Mutating a nanobody against a DUF4258 domain-containing protein

The site on this DUF4258 domain-containing protein from Hyphomicrobiales posed a problem of mixed chemistry. Its strands set aromatic rings beside acidic and basic side chains, with more acids in the adjoining loops, so a binder had to cover nonpolar surface without stranding polar groups. All structures and binding outcomes described here came from computation, not from measurement.

Target sequence: MAFENEAGRLRRIARRGTIFFTNHAEIERKKDGIEKLDVINVLGRCTVSLVEVNKENGEEEWRAEGTDNDGRKITAVVVAYEDVAEVKIVTTWANKK

Starting nanobody sequence: QVQLVESGGGLVQPGGSLRLSCAASGIIFSLSSVGWYRQAPGKQRELVARSNSLGLTSYADSVKGRFTISRDNDKSTVYLQMNSLKPEDTAVYYCNIIHAVGPGGVGYESWGQGTQVTVSS

Numbering runs sequentially along each chain, not by an antibody scheme. The nanobody's CDR1 and CDR3 loops met the target's F20, CDR2 lay against Y81, D83, V84 and E86, and the framework reached N57 and E59. Each mutant was built on and compared with the reference, the best design so far, beginning with the starting nanobody. Mutated positions always belong to the binder.

The first mutant was I98->L + V106->G, both in CDR3. I98 had packed on the target's F20 and K88, and V106 on its helical E26. Predicted binding was greatly improved, and this became the reference. L98 kept both partners, G106 made no steady contact, and framework residues Q44 and L47 gained packing on the target's G58 and Y81. The nanobody may have seated better as a whole, though neither mutation could be credited alone.

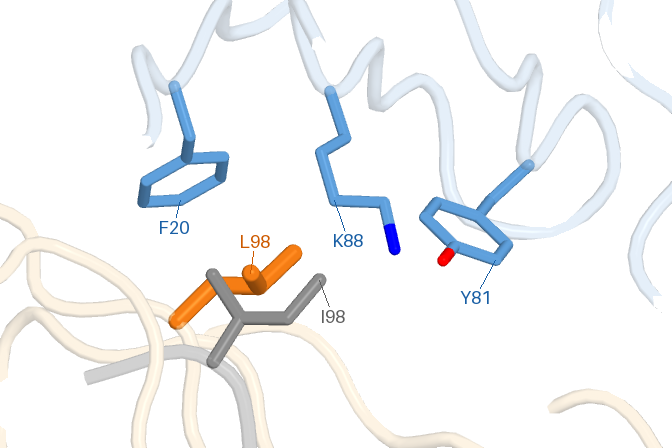
I98->L near the target's F20, Y81 and K88, with the old side chain gray, the new one orange and target residues blue. In every panel, a dashed line is a polar contact in that particular model; some don't hold up in repeat predictions, and the text doesn't count them.

G106->L put a side chain on that glycine, which had no steady partner. This was expected to reduce affinity. Leucine packed on the target's E26, as valine once had. A nonpolar group beside a carboxylate probably offered little, and the loop may have benefited from glycine's flexibility.

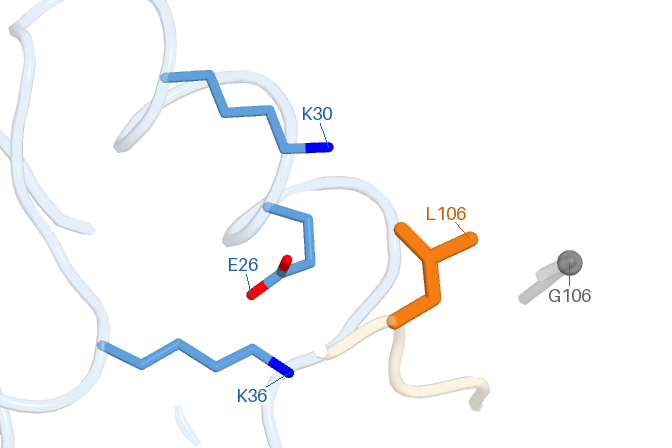
G106->L near the target's E26, K30 and K36, with the old binder laid onto the new pose.

N52->I changed a CDR2 asparagine that hydrogen-bonded to the backbone of the target's V84 and packed on V84 and E86. Predicted binding was sharply reduced, and no reliable binding mode emerged. Isoleucine is similar in size but cannot make that hydrogen bond, which suggested that the amide mattered.

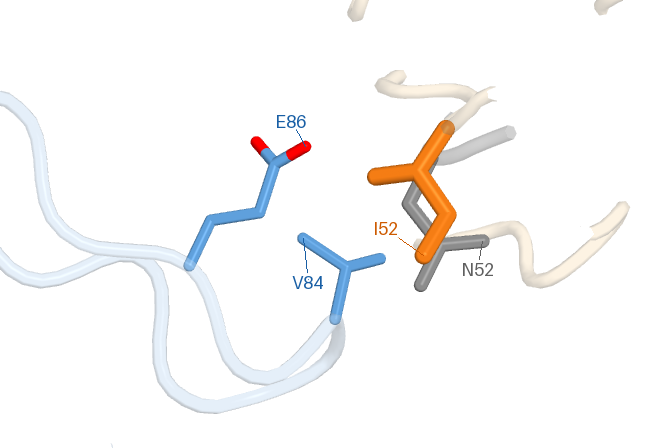
N52->I beside the target's V84 and E86.

In R50->V + A100->W, the CDR2 arginine had lain against the target's Y81 and V84, while the CDR3 alanine only grazed F20. The pair was expected to reduce affinity greatly, and the model could not place the nanobody with confidence. Losing arginine's reach or crowding F20 with an indole could each have been responsible.

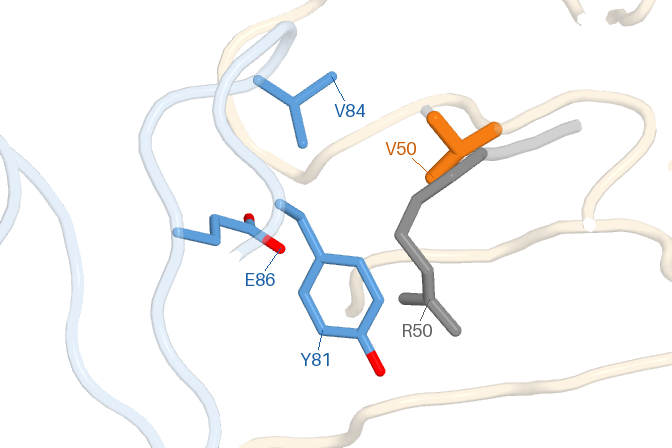
R50->V with the target's Y81, V84 and E86.

L98->H + Y108->W altered two CDR3 residues, the leucine on the target's F20 and K88 and a tyrosine that brushed F21, T22 and N23. Predicted binding fell steeply. H98 kept both partners and added Y81, W108 remained peripheral, and the binder's G107 gained a backbone hydrogen bond to F21. These contacts did not explain the loss, though a polar ring may have suited F20 less well than leucine.

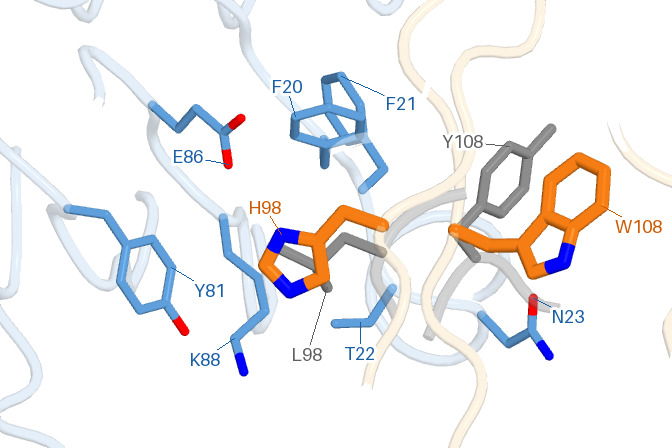
L98->H + Y108->W among the target's F20, F21, T22, N23, Y81, E86 and K88.

S30->R + L56->K + G107->S spanned all three CDRs. S30 had no steady partner, L56 packed on the target's V84, and G107 lightly touched its N23. Predicted binding was reduced. R30 found no partner either, K56 stayed on V84, and S107 packed on F20 and F21. Neither new positive charge formed a salt bridge, so lysine may have weakened a nonpolar contact without compensation.

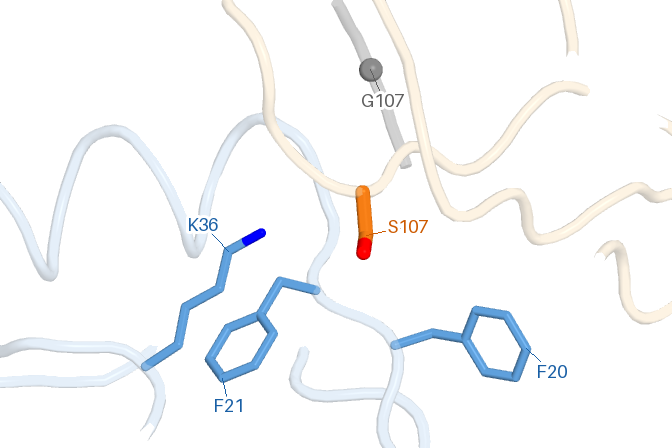
G107->S near the target's F20, F21 and K36, with the old binder laid onto the new pose.

S33->P + R50->S replaced the CDR1 serine that packed on the target's F20 and hydrogen-bonded to E86, along with the arginine on Y81 and V84. A large drop in predicted binding followed, with no dependable pose. Proline has no hydroxyl to offer E86, and serine has little of arginine's reach, so two anchors may have gone at once.

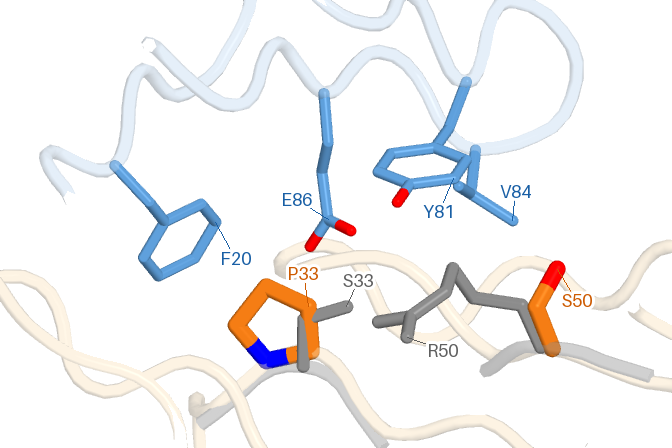
S33->P + R50->S with the target's F20, Y81, V84 and E86, the mutant laid onto the earlier design's pose.

S33->H changed only that serine against the target's F20 and E86. It was expected to reduce affinity substantially. Histidine still hydrogen-bonded to E86 but packed on T18 and E86 instead of F20. The binder's R50 gained a salt bridge to E86 while leaving V84, and its L47 and N52 lost packing on Y81 and E86, respectively. The larger ring apparently disturbed its neighbors, so this position seemed to need small size as well as a donor.

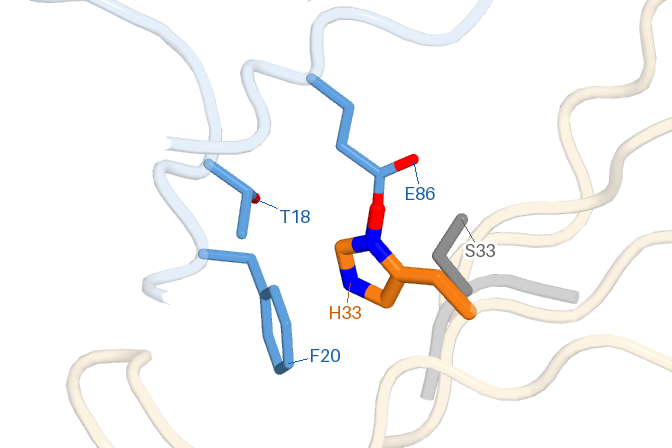
S33->H beside the target's T18, F20 and E86.

S53->T + L98->F combined a CDR2 serine at the edge of the target's E86 with the leucine on F20 and K88. Predicted binding was reduced. T53 remained marginal, F98 added T22, and the binder's G107 bonded to the F21 backbone. However, the binder's S33 lost F20, Y37 lost a hydrogen bond to Y81, and Q44 left G58. The phenyl ring may have won local contact at the expense of the wider fit.

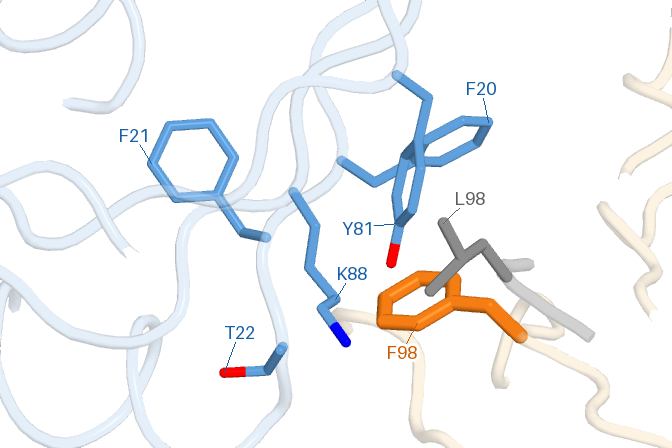
L98->F among the target's F20, F21, T22, Y81 and K88.

R50->L + L56->V changed two CDR2 residues, the first resting on the target's Y81 and V84 and the second on V84. Predicted binding was greatly reduced, and the complex had no trustworthy arrangement. Replacing arginine was the more drastic chemical change and the likelier cause, although the pair did not isolate it.

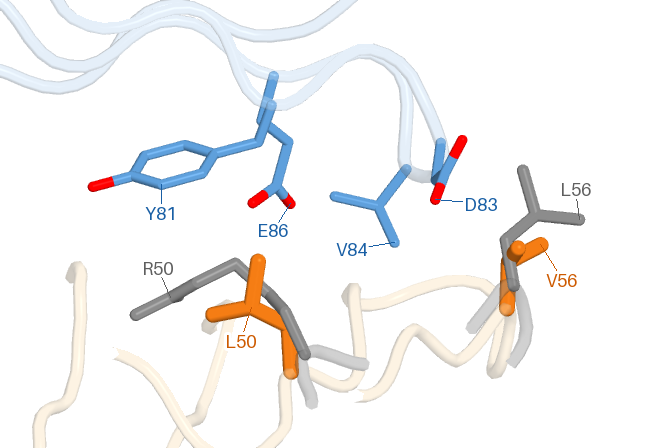
R50->L + L56->V facing the target's Y81, D83, V84 and E86.

H99->N replaced a CDR3 histidine that only skimmed the target's F20. This was expected to enhance affinity, and the mutant became the reference, carrying L98, N99 and G106. Asparagine touched F20 just as lightly, while the binder's R50 lost packing on V84 and its S58 lost a hydrogen bond to D83. The contacts did not account for the gain; an effect on loop shape was one possibility.

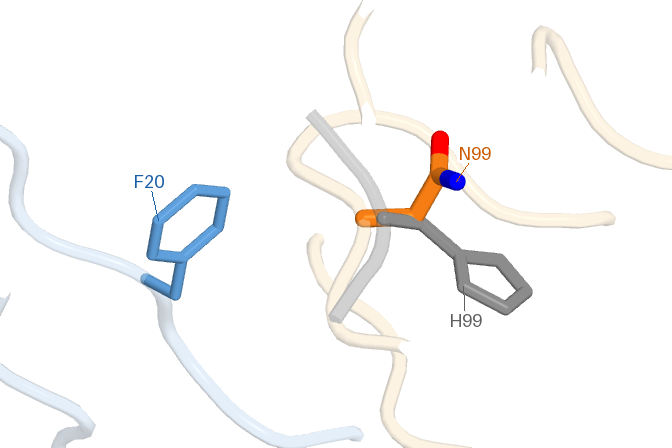
H99->N beside the target's F20.

In S58->E + E109->D, the CDR2 serine had been in slight contact with the target's D83 and V84, and the CDR3 glutamate had packed on T22 and formed a salt bridge with K88. Predicted binding was much reduced. E58 hydrogen-bonded to the D83 backbone but brought two acids together, and D109 kept the salt bridge while lying near the target's E59. CDR3 gained backbone hydrogen bonds to F21, K30 and K36, but framework contacts with Y81 and G58 were lost. Charge repulsion and poorer framework seating plausibly outweighed the new bonds.

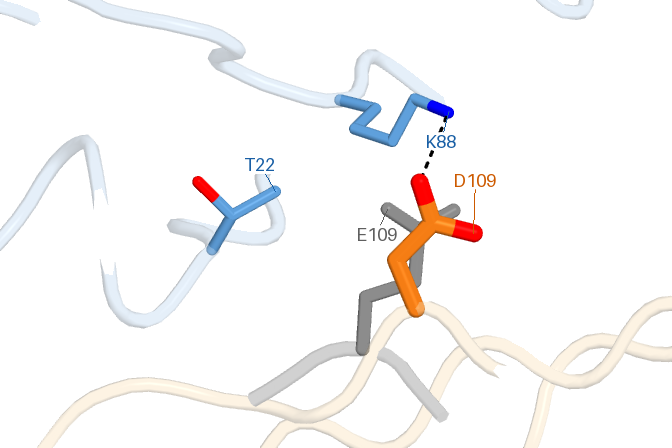
E109->D with the target's T22 and K88.

N52->L returned to the asparagine bonded to the backbone of the target's V84. The change was expected to reduce affinity severely, and it left the pose uncertain. Leucine approximates asparagine's shape without its polarity, which again pointed to the hydrogen bond.

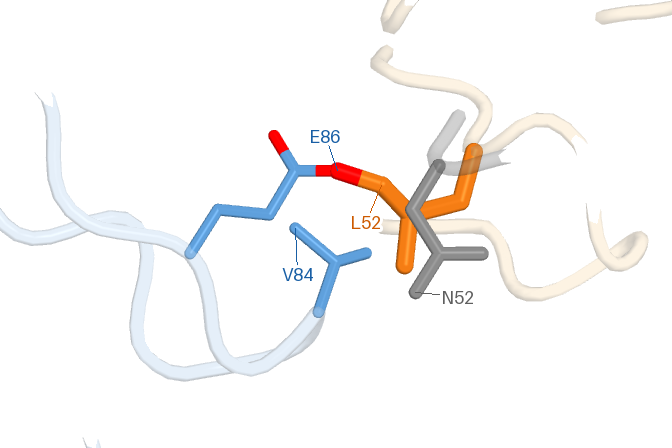
N52->L next to the target's V84 and E86.

R50->L + L56->Q replaced the residues packing on the target's Y81 and V84, respectively. Predicted binding dropped markedly. L50 still met Y81, Q56 only brushed D83 and V84, and the binder's S58 regained its hydrogen bond to D83. Weaker cover of V84 may have contributed, as may the loss of a positive charge near several target acids.

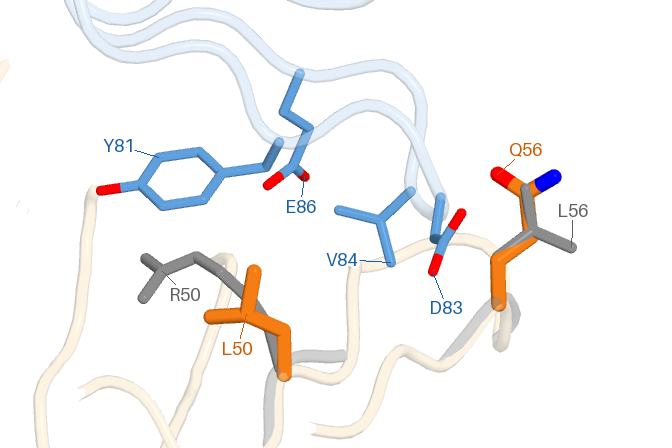
R50->L + L56->Q near the target's Y81, D83, V84 and E86.

S53->Y + E109->R altered the serine at the margin of the target's E86 and the glutamate on T22 and K88. Predicted binding was strongly reduced, with no convincing pose. Charge reversal would have turned the K88 salt bridge into repulsion, a likely cause, though tyrosine's bulk could also have interfered.

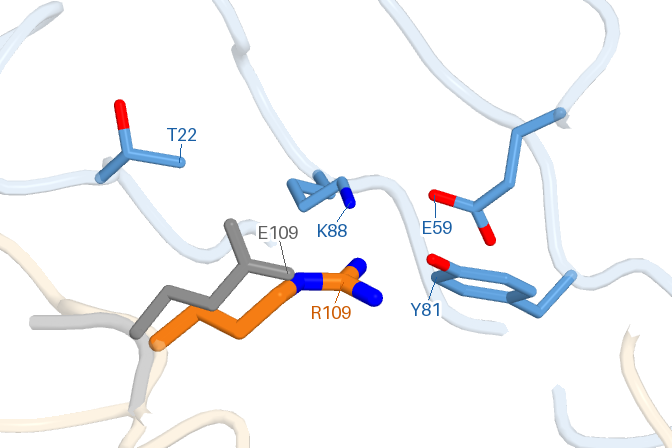
E109->R with the target's T22, E59, Y81 and K88, the mutant laid onto the earlier design's pose.

R50->N + L98->Y changed the arginine on the target's Y81 and the leucine on F20 and K88. Together they were expected to reduce affinity greatly, and no clear docking position was found. Either could have been responsible, since shorter residues at 50 and rings at 98 had each accompanied earlier losses.

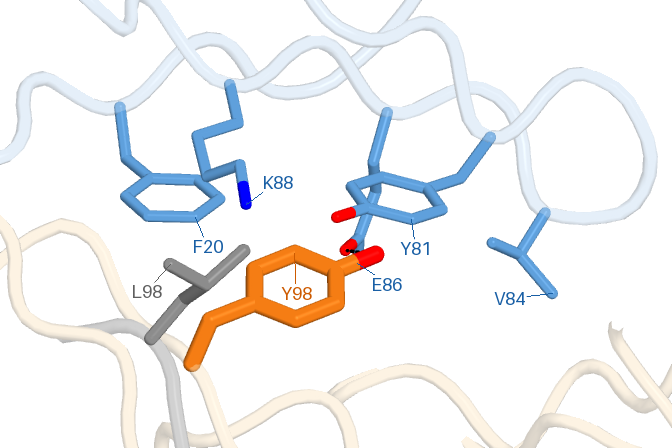
L98->Y among the target's F20, Y81, V84, E86 and K88.

N52->F set an aromatic ring in place of the amide that met the target's V84 and E86. Predicted binding was heavily reduced, and the nanobody could not be placed reliably. The ring removed the hydrogen bond and probably crowded the site as well.

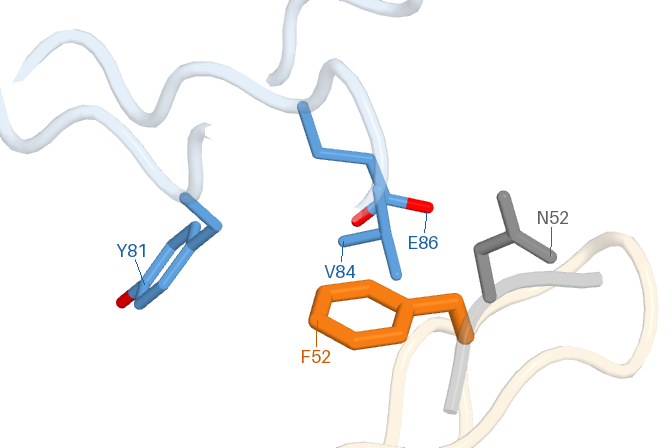
N52->F near the target's Y81, V84 and E86.

N52->K put a positive charge at the same position, where asparagine had bonded to the target's V84 backbone beside E86. The result was a large reduction in predicted binding, without a credible pose. Lysine can donate hydrogen bonds and pair with acids, but it was probably too long to reproduce asparagine's geometry.

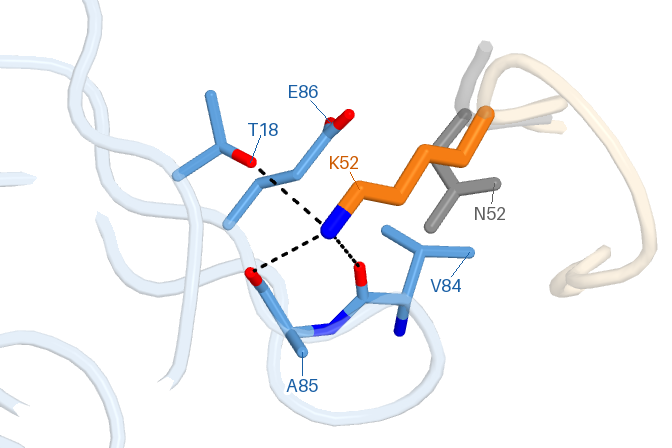
N52->K with the target's T18, V84, A85 and E86.

V34->A + L56->V + A100->L touched each CDR. V34 had no steady target contact, L56 packed on the target's V84, and A100 grazed its F20 and K36. Predicted binding was improved, and this became the reference. A34 still had no partner, V56 kept V84, and L100 packed on T18 and F20. Added nonpolar cover by leucine was the most visible explanation, although it was not isolated. The tolerance of V56 here also cast further suspicion on R50->L in their earlier pairing.

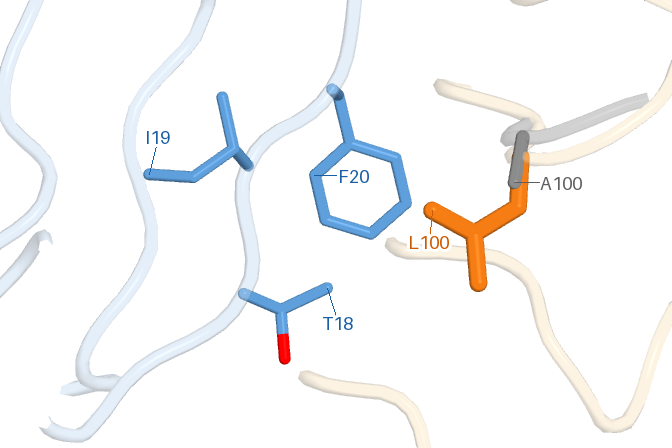
A100->L beside the target's T18, I19 and F20.

That mutant was the best overall, with a confidently modelled interface and predicted binding greatly improved over the start. It carried V34->A + L56->V + I98->L + H99->N + A100->L + V106->G.

Final nanobody sequence: QVQLVESGGGLVQPGGSLRLSCAASGIIFSLSSAGWYRQAPGKQRELVARSNSLGVTSYADSVKGRFTISRDNDKSTVYLQMNSLKPEDTAVYYCNILNLVGPGGGGYESWGQGTQVTVSS

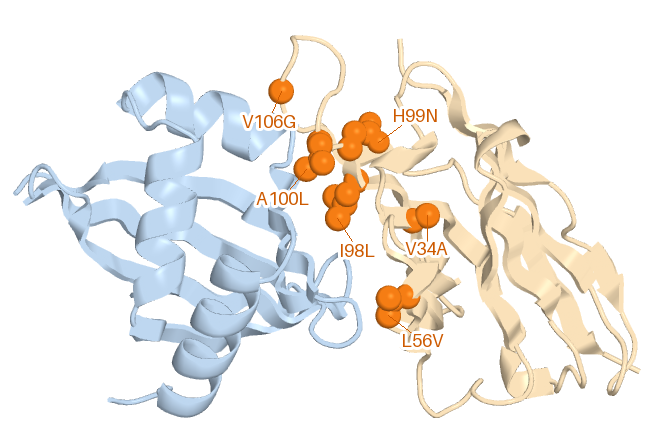
The whole final complex, with the target pale blue, the binder pale orange and side chains that differ from the start as orange spheres.

The predictions favored aliphatic cover of the target's F20, with leucines at binder positions 98 and 100, and a nonpolar residue at 56 against V84. Beside these, they favored short polar side chains: S33 bonded to the target's E86 and N52 to its V84 backbone, both supported by single mutations. Binder E109 paired with the target's K88, and R50 lay on its Y81; every mutant replacing either fared much worse, though always with a second mutation present. The framework's Y37, Q44, R45 and L47 completed the interface against the target's K55, N57, G58, E59 and Y81.

The predictions argued against replacing N52, enlarging S33, or putting leucine in place of G106. Less directly, they disfavored rings at binder position 98, an acid at 58 beside the target's D83, and a positive charge at 109 facing its K88. Extra local contacts were a poor guide to predicted binding when the framework lost its hold on the target's Y81 and G58.